The site in question, on the VapC45 PIN-like domain-containing protein from Streptomyces, poses a mixed chemical problem. Greasy side chains lie among acidic ones, beside strands whose backbone can form hydrogen bonds. Covering the greasy parts is favorable, but stripping water from a polar group has a cost unless something replaces it.

The target: MRGLPPLRLFLDRSTNGDDFVKGVKRLCPDTVSIGERYGVRAAENVGDETWLAETAAEGRICVGADKKILSSSRPTEIAAVLKHRARYLVYANNNLRTVDQLRIFNGLLPDIRELTGTPGPWAYTMSQHGLILTTREELEQRLIRAAERMGMRPQG

The starting binder, a nanobody: EVQLQASGGGLVQAGGSLRLSCAASGRTSSIYYMAWFRQAPGKEREFVTAIKWDGDRTSYTDSVKGRFTISRDNAKNTVYLEMNSLKPEDTAVYYCATTNRLAWTLVGREEIYNYWGQGTQVTVSS

In silico complex, binder last:
Amino acid sequence: MRGLPPLRLFLDRSTNGDDFVKGVKRLCPDTVSIGERYGVRAAENVGDETWLAETAAEGRICVGADKKILSSSRPTEIAAVLKHRARYLVYANNNLRTVDQLRIFNGLLPDIRELTGTPGPWAYTMSQHGLILTTREELEQRLIRAAERMGMRPQG
Amino acid sequence: EVQLQASGGGLVQAGGSLRLSCAASGRTSSIYYMAWFRQAPGKEREFVTAIKWDGDRTSYTDSVKGRFTISRDNAKNTVYLEMNSLKPEDTAVYYCATTNRLAWTLVGREEIYNYWGQGTQVTVSS
Repeated sequence: MRGLPPLRLFLDRSTNGDDFVKGVKRLCPDTVSIGERYGVRAAENVGDETWLAETAAEGRICVGADKKILSSSRPTEIAAVLKHRARYLVYANNNLRTVDQLRIFNGLLPDIRELTGTPGPWAYTMSQHGLILTTREELEQRLIRAAERMGMRPQG
Repeated sequence: EVQLQASGGGLVQAGGSLRLSCAASGRTSSIYYMAWFRQAPGKEREFVTAIKWDGDRTSYTDSVKGRFTISRDNAKNTVYLEMNSLKPEDTAVYYCATTNRLAWTLVGREEIYNYWGQGTQVTVSS
């Protein structure tokens, strides 16, 4: 018997829809959505630093469906993930119906449960074809590229 | 990128044995599984067996269980397929394949594999 920590999830703004939240909770009961944590109105405006810090401290793996999450166009999110050693699952396709999102999640659930033993920071892109890792090194490179695009020089 | 070189095929009498090898080179630190698929003339390519690169988990299609054994030598970046009690229906081109996708629940599906070897012919005569 493997002594892995239990799977605990946090569903970000892009995965906060009622049917998805209910479906994920049936598969992983220890799941909290951003709307549940902060209230529906406040969840629209809570900063990435705040919820990434709190969810990482609780040992939760984050879930999102916006493919630009952790892209070089979102350096603030990347920085927060790296700083707090967050762990993130992101759907590869922004346009999935809820039933397809749940089918993919359920099909990969044994692999996702094994990731509870892998400390962050990391991100995996989820699709019907599996999980593709974005390493700490790649996240750092994306942050460097974002800084170069904005004319800033990252600390070396 | 990963390159795979399969070898060890040949002609063998029914009941005989063969050992296939698949050597990986290139960016091997990013791969998760090594698998063998086979394709008989006029048939679809099918899953045979797979092994986790850094574990002892294996998977076998039913028709080869008890006869075939997959193993790995990570120092040599090589996977072996020991085929015993061979039957004429094992005749096929055998392909090794690997993936940088974490997807053990999907390990038998061709579409998760993004690096493929050339294949090696196994012919089992009656």

Numbering runs sequentially along each chain, rather than by an antibody scheme. All structures and outcomes here are computed predictions, untested by experiment.

Each mutant carries several mutations, so individual effects can only be inferred. It is compared with the template, the best design so far, which stays in place unless a mutant beats it. Mutated residues always belong to the binder, and their partners to the target.

## Mutant 1

Problem: True or false: Arg101→His, Trp104→Lys and Thr105→Arg would cost the binder some predicted binding.

Solution: True, a great deal. In the template's CDR3 loop, Arg101 rests against His129 and Ile132, while Trp104's backbone and Thr105 hydrogen-bond to Asp111. The mutant has no reliable pose, so adding positive charge near that acid is apparently not enough.

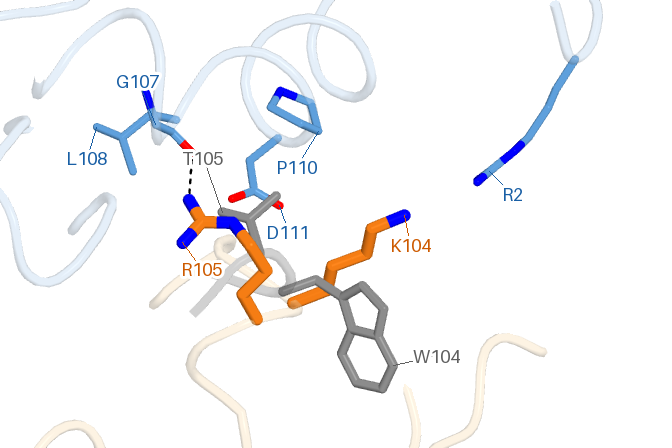
Thr105→Arg and Trp104→Lys near Pro110 and Asp111, with old side chains gray, new ones orange and target residues blue. Throughout, dashed lines are the polar contacts of just the one model drawn; the text counts only contacts that most of the models share.

## Mutant 2

Problem: Might the Tyr32→Ser, Lys52→Arg, Thr105→Ile mutant be expected to bind more poorly?

Solution: No; predicted binding is similar. In CDR2, Arg52 preserves the salt bridge to Glu114. Ser32, in CDR1, loses the hydrogen bond to Tyr124, and Ile105 loses threonine's contacts with Gly107, Pro110 and Asp111. The pose shifts, and a new hydrogen bond from Arg101 to His129's backbone may help compensate.

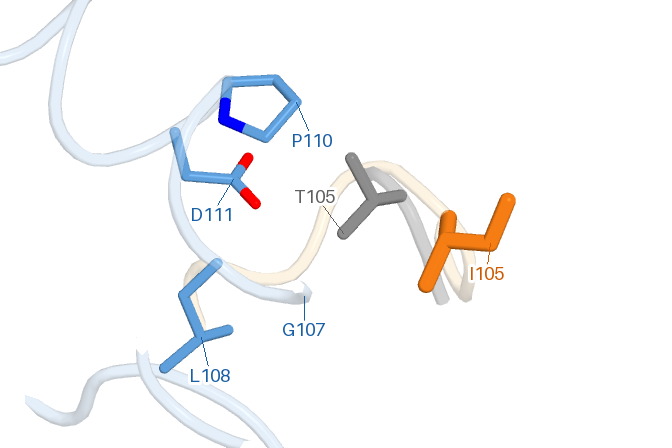
Thr105→Ile beside the target's Gly107, Pro110 and Asp111.

## Mutant 3

Problem: True or false: Lys52→Asn, Leu102→Ala and Glu111→Lys make this a weaker binder in the prediction.

Solution: True, much weaker, with no dependable pose. The template's Leu102 nestles against Leu115, Tyr124 and Leu131, a hydrophobic patch that alanine is probably too short to cover. The mutations also remove the charge that pairs position 52 with Glu114, and reverse one beside His129.

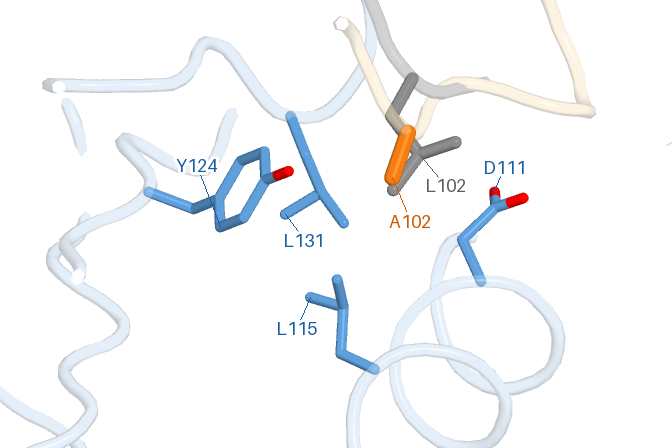
Leu102→Ala with the target's Leu115, Tyr124 and Leu131.

## Mutant 4

Problem: Going by the prediction, can I order Arg57→Lys, Arg101→Asn and Leu102→Phe without worrying about losing binding?

Solution: Yes, binding is expected to improve greatly, and this becomes the template. Phe102 keeps leucine's packing and backbone hydrogen bond to Leu131, while its broader ring also reaches Asp111 and Glu114. Asn101's short amide hydrogen-bonds to the backbone of His129 and Leu131. Together these seem to outweigh the salt bridge to Glu114 that Lys57 gives up in CDR2.

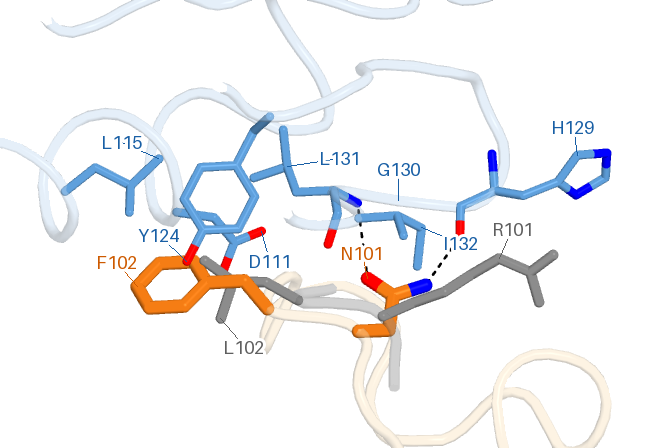
Leu102→Phe and Arg101→Asn against the target's Leu115, Tyr124, His129 and Leu131.

## Mutant 5

Problem: Which way does predicted affinity move with Asn100→Gly, Asn101→Tyr and Val107→Ile?

Solution: Steeply downward, and the pose becomes uncertain. In the template, Asn100 only grazes the target and Val107 has no lasting contact. Suspicion therefore falls on Tyr101, whose bulky ring is unlikely to reproduce asparagine's hydrogen bonds, though glycine may also loosen CDR3.

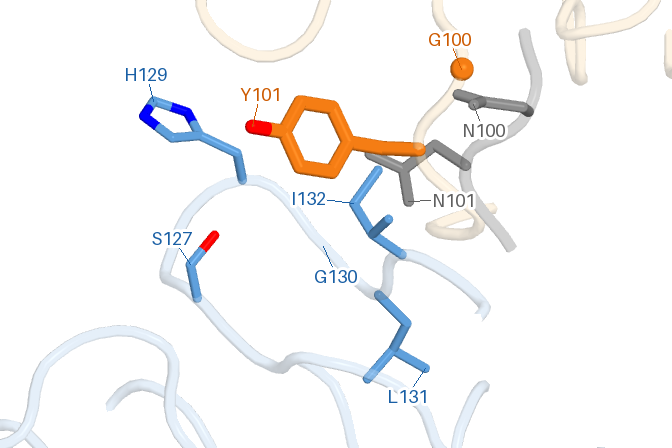
Asn101→Tyr and Asn100→Gly near the target's His129, Leu131 and Ile132.

## Mutant 6

Problem: True or false: Tyr32→Phe, Phe102→His and Leu106→Gly would sacrifice some predicted binding.

Solution: True, binding is predicted to fall. His102 hydrogen-bonds to Tyr124 and touches Leu133, but lets go of Asp111, Glu114 and Leu115; a smaller, polar ring seems a poorer cover for this patch. Phe32 lacks the hydroxyl that bonded to Tyr124, and Gly106 loses leucine's contact with His129.

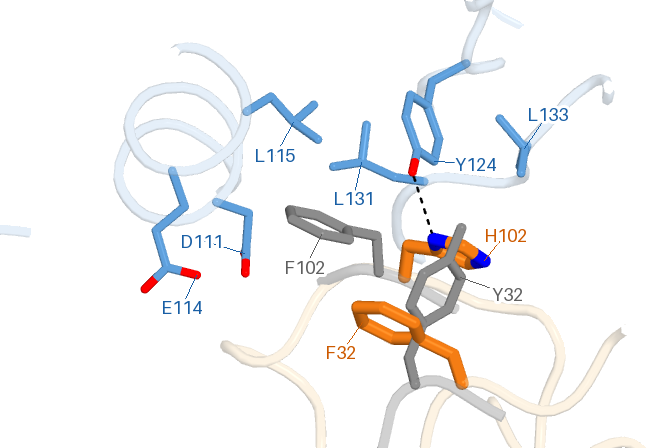
Phe102→His and Tyr32→Phe around the target's Leu115, Tyr124 and Leu133.

## Mutant 7

Problem: Should we expect poorer binding from Lys52→Leu, Phe102→Ile and Thr105→Asp?

Solution: Yes, far poorer binding is expected, with no convincing pose. Ile102 is greasy but lacks the reach of phenylalanine's ring. Asp105 puts a negative charge where threonine hydrogen-bonded to Asp111, inviting repulsion, and Leu52 cannot form a salt bridge with Glu114.

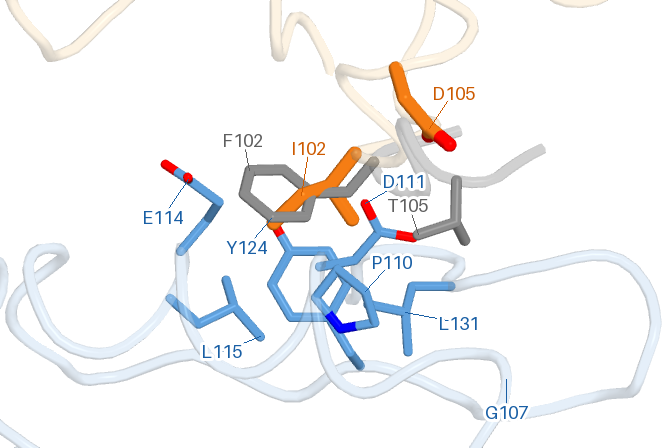
Phe102→Ile and Thr105→Asp near the target's Asp111, Leu115 and Tyr124.

## Mutant 8

Problem: True or false: Asn101→Lys, Phe102→Ile and Thr105→Asp weaken modelled binding.

Solution: True, modelled binding is far weaker, again without a trustworthy pose. Lys52 is intact this time, so the shared Ile102 and Asp105 look suspect. Still, Lys101 could do its own damage by replacing the compact amide that bonds to the target's backbone.

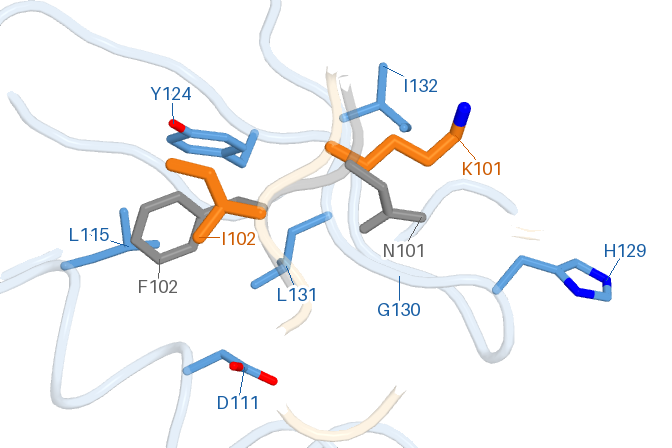
Phe102→Ile and Asn101→Lys, laid onto the template's pose, near the target's Tyr124, His129 and Leu131.

## Mutant 9

Problem: Is Lys57→Glu, Asn101→Glu, Thr105→Val a safe order, as far as predicted binding goes?

Solution: No, binding is predicted to drop sharply, and no clear pose emerges. Glu101 cannot donate side-chain hydrogen bonds as asparagine does, and Glu57 brings like charge toward Glu114. Val105 lacks the hydroxyl that bonded to Asp111, although mutant 2 tolerated that loss.

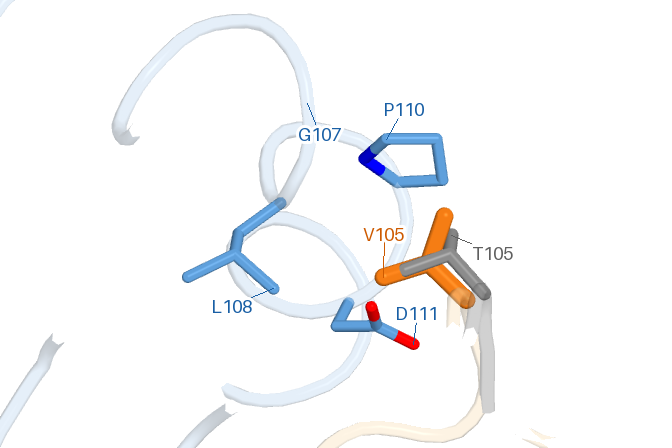
Thr105→Val, laid onto the template's pose, beside the target's Pro110 and Asp111.

## Mutant 10

Problem: Where does computed affinity go with Asn101→Ser, Ala103→Leu and Thr105→Val?

Solution: Far down, leaving the pose unresolved. Serine is polar but may be too short to bridge the backbone of His129 and Leu131. Ala103 sits against Gly130, where leucine could be crowded, and Val105 again removes the hydroxyl facing Asp111.

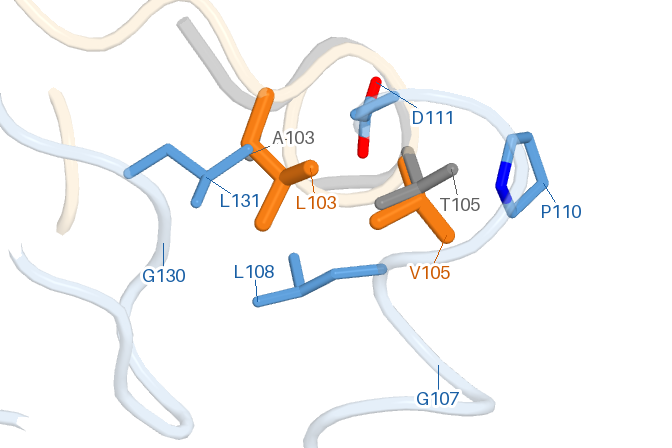
Ala103→Leu and Thr105→Val, laid onto the template's pose, near the target's Asp111 and Gly130.

## Mutant 11

Problem: True or false: Tyr32→Leu, Lys52→Pro and Phe102→Trp would cost some predicted binding.

Solution: False; it gains predicted binding and becomes the template. Trp102 keeps phenylalanine's contacts, and its indole NH adds a hydrogen bond to Asp111's backbone. Leu32 trades a hydrogen bond for hydrophobic packing on Tyr124 and Leu133, and Asn100 now pairs with Leu133, backbone to backbone. These gains apparently outweigh losing the salt bridge at 52 and some contacts of Ala103 and Thr105.

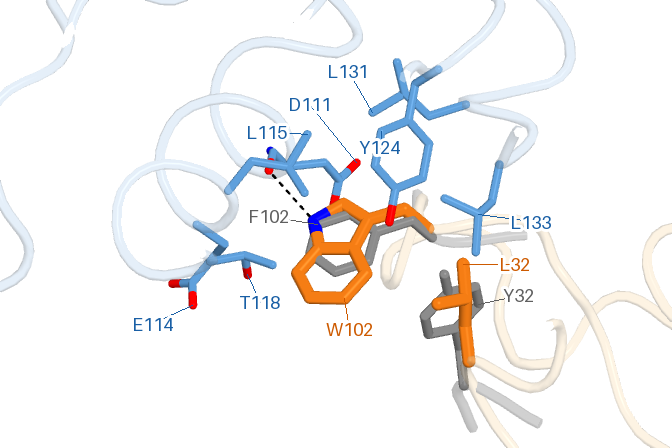
Phe102→Trp and Tyr32→Leu with the target's Asp111, Leu115, Tyr124 and Leu133.

## Mutant 12

Problem: Might Ser29→Glu, Leu32→Tyr and Leu106→Tyr be expected to bind more poorly?

Solution: Yes, much poorer binding is expected. The binder adopts a different pose, in which none of the new residues holds a steady contact. In CDR1, Ser29's hydrogen bond to Glu137 is gone, plausibly because the acids repel. Tyr32 neither keeps leucine's packing nor recovers its earlier bond to Tyr124.

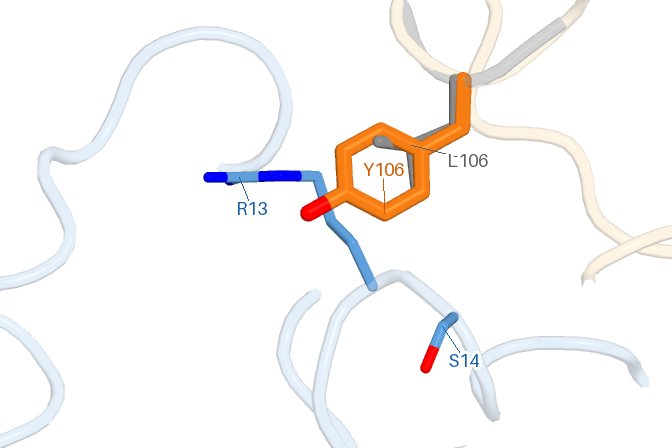
Leu106→Tyr, with the template laid onto the mutant's pose, near the target's Arg13 and Ser14.

## Mutant 13

Problem: True or false: Ser29→Tyr, Asn101→Tyr and Trp102→Thr make a weaker binder in the model.

Solution: True, the modelled binder is far weaker and has no settled pose. Threonine can hardly cover the surface that tryptophan spans from Asp111 to Leu131. The tyrosines also replace small hydrogen-bonding side chains facing Glu137 and the backbone around His129.

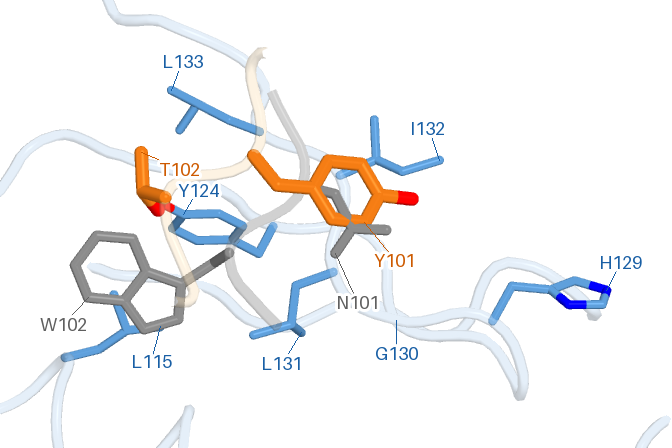
Trp102→Thr and Asn101→Tyr near the target's Leu115, Tyr124, His129 and Leu131.

## Mutant 14

Problem: Can I order Ser30→His, Leu32→Ile and Leu106→Gln and expect to keep binding?

Solution: No, a large drop is predicted. Yet Ile32 still lies against Tyr124 and Leu133, His30 brushes Thr135 as serine did, and Gln106 loses only glancing contacts. The pose shifts and Asn101 slips off Gly130, but these small changes do not explain so large a loss.

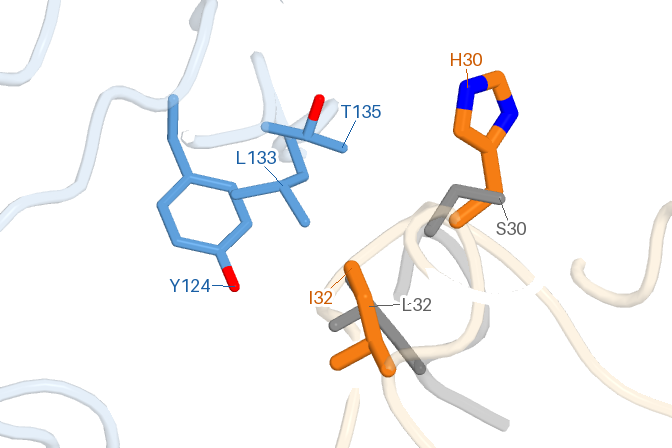
Leu32→Ile and Ser30→His beside the target's Tyr124, Leu133 and Thr135.

## Mutant 15

Problem: In which direction do Ser29→Glu, Leu32→Ala and Trp102→Tyr move predicted affinity?

Solution: Sharply downward. Tyr102 keeps the backbone bond to Leu131 and touches Tyr124 and Leu133, but abandons Asp111, Glu114 and Leu115, so an aromatic ring alone seems insufficient. Glu29 and Ala32 lose their partners, and Asn100 no longer pairs with Leu133. Thr105's renewed contacts with Pro110 and Asp111 do not make up the difference.

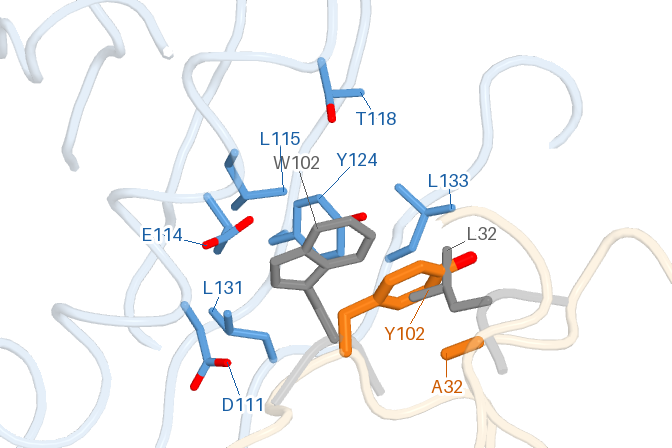
Trp102→Tyr and Leu32→Ala around the target's Asp111, Leu115, Tyr124 and Leu133.

## Mutant 16

Problem: True or false: Ser30→Tyr, Asn100→Gln and Ala103→Ile would give up some predicted binding.

Solution: True, much of it, and the pose is in doubt. Every mutation adds bulk. Ala103 lies close to Leu108, Asp111, Gly130 and Leu131, so isoleucine may not fit. Tyr30 could crowd Thr135, and Gln100 might disturb the backbone pairing with Leu133.

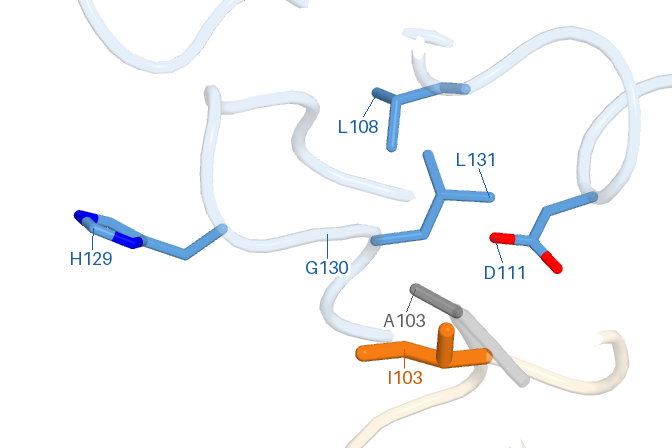
Ala103→Ile among the target's Leu108, Asp111, Gly130 and Leu131.

## Mutant 17

Problem: Is poorer binding expected from Ser29→Arg, Asn100→Phe and Leu106→Val?

Solution: Yes, far poorer in the prediction, with no credible pose. Arg29 could in principle pair with Glu137, Asn100 bonds to Leu133 through backbone that phenylalanine shares, and Leu106 only skims the target. The old contacts offer no clear cause, though altered loop shape is possible.

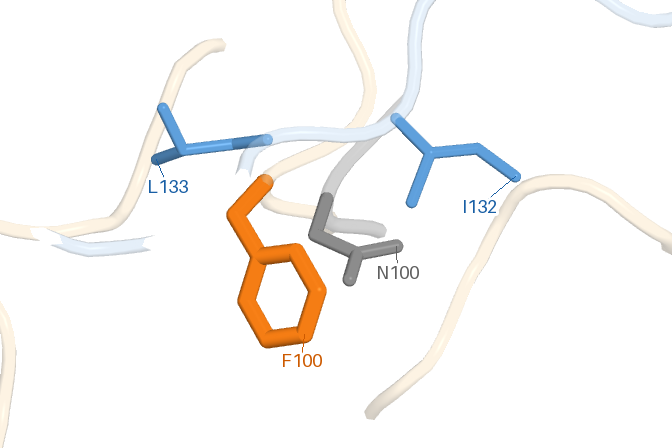
Asn100→Phe beside the target's Ile132 and Leu133.

## What this target wants

The best design is mutant 11, predicted to bind far better than the start through a confidently modelled interface. It carries Tyr32→Leu, Lys52→Pro, Arg57→Lys, Arg101→Asn and Leu102→Trp.

Its sequence: EVQLQASGGGLVQAGGSLRLSCAASGRTSSILYMAWFRQAPGKEREFVTAIPWDGDKTSYTDSVKGRFTISRDNAKNTVYLEMNSLKPEDTAVYYCATTNNWAWTLVGREEIYNYWGQGTQVTVSS

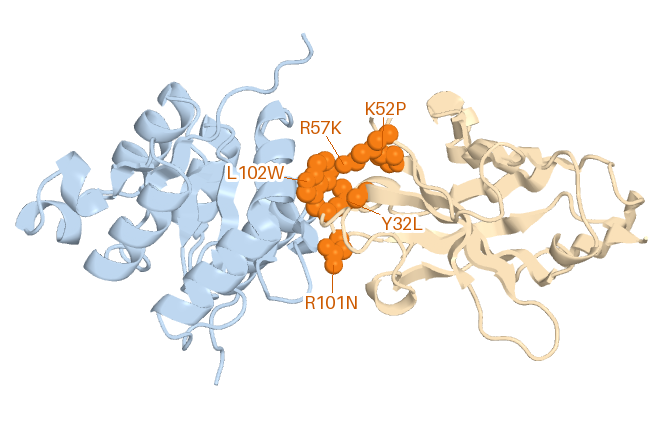
The final complex, target pale blue and binder pale orange, with side chains that differ from the start as orange spheres.

The predictions favor an interface centered on CDR3. Position 102 suits a large, mostly hydrophobic ring, phenylalanine or, in the best design, tryptophan, covering the target's Leu115, Tyr124 and Leu131 and reaching the helix at Asp111. Position 101 suits asparagine, whose short amide bonds to the backbone of His129 and Leu131. The binder's own backbone contributes too, with 100, 102 and 104 bonding to Leu133, Leu131 and Asp111, respectively.

In CDR1, the favored residues are leucine at 32, against Tyr124 and Leu133, and serine at 29, bonding to Glu137. The CDR2 salt bridges to Glu114 appear dispensable.

The predictions argue against small, β-branched or more polar residues at 102, replacing Asn101, adding bulk at 103, and placing acids opposite Asp111, Glu114 or Glu137. Even lightly engaged Ser30 and Leu106 seem safer left alone, though each of these warnings comes from mutations tested in combination.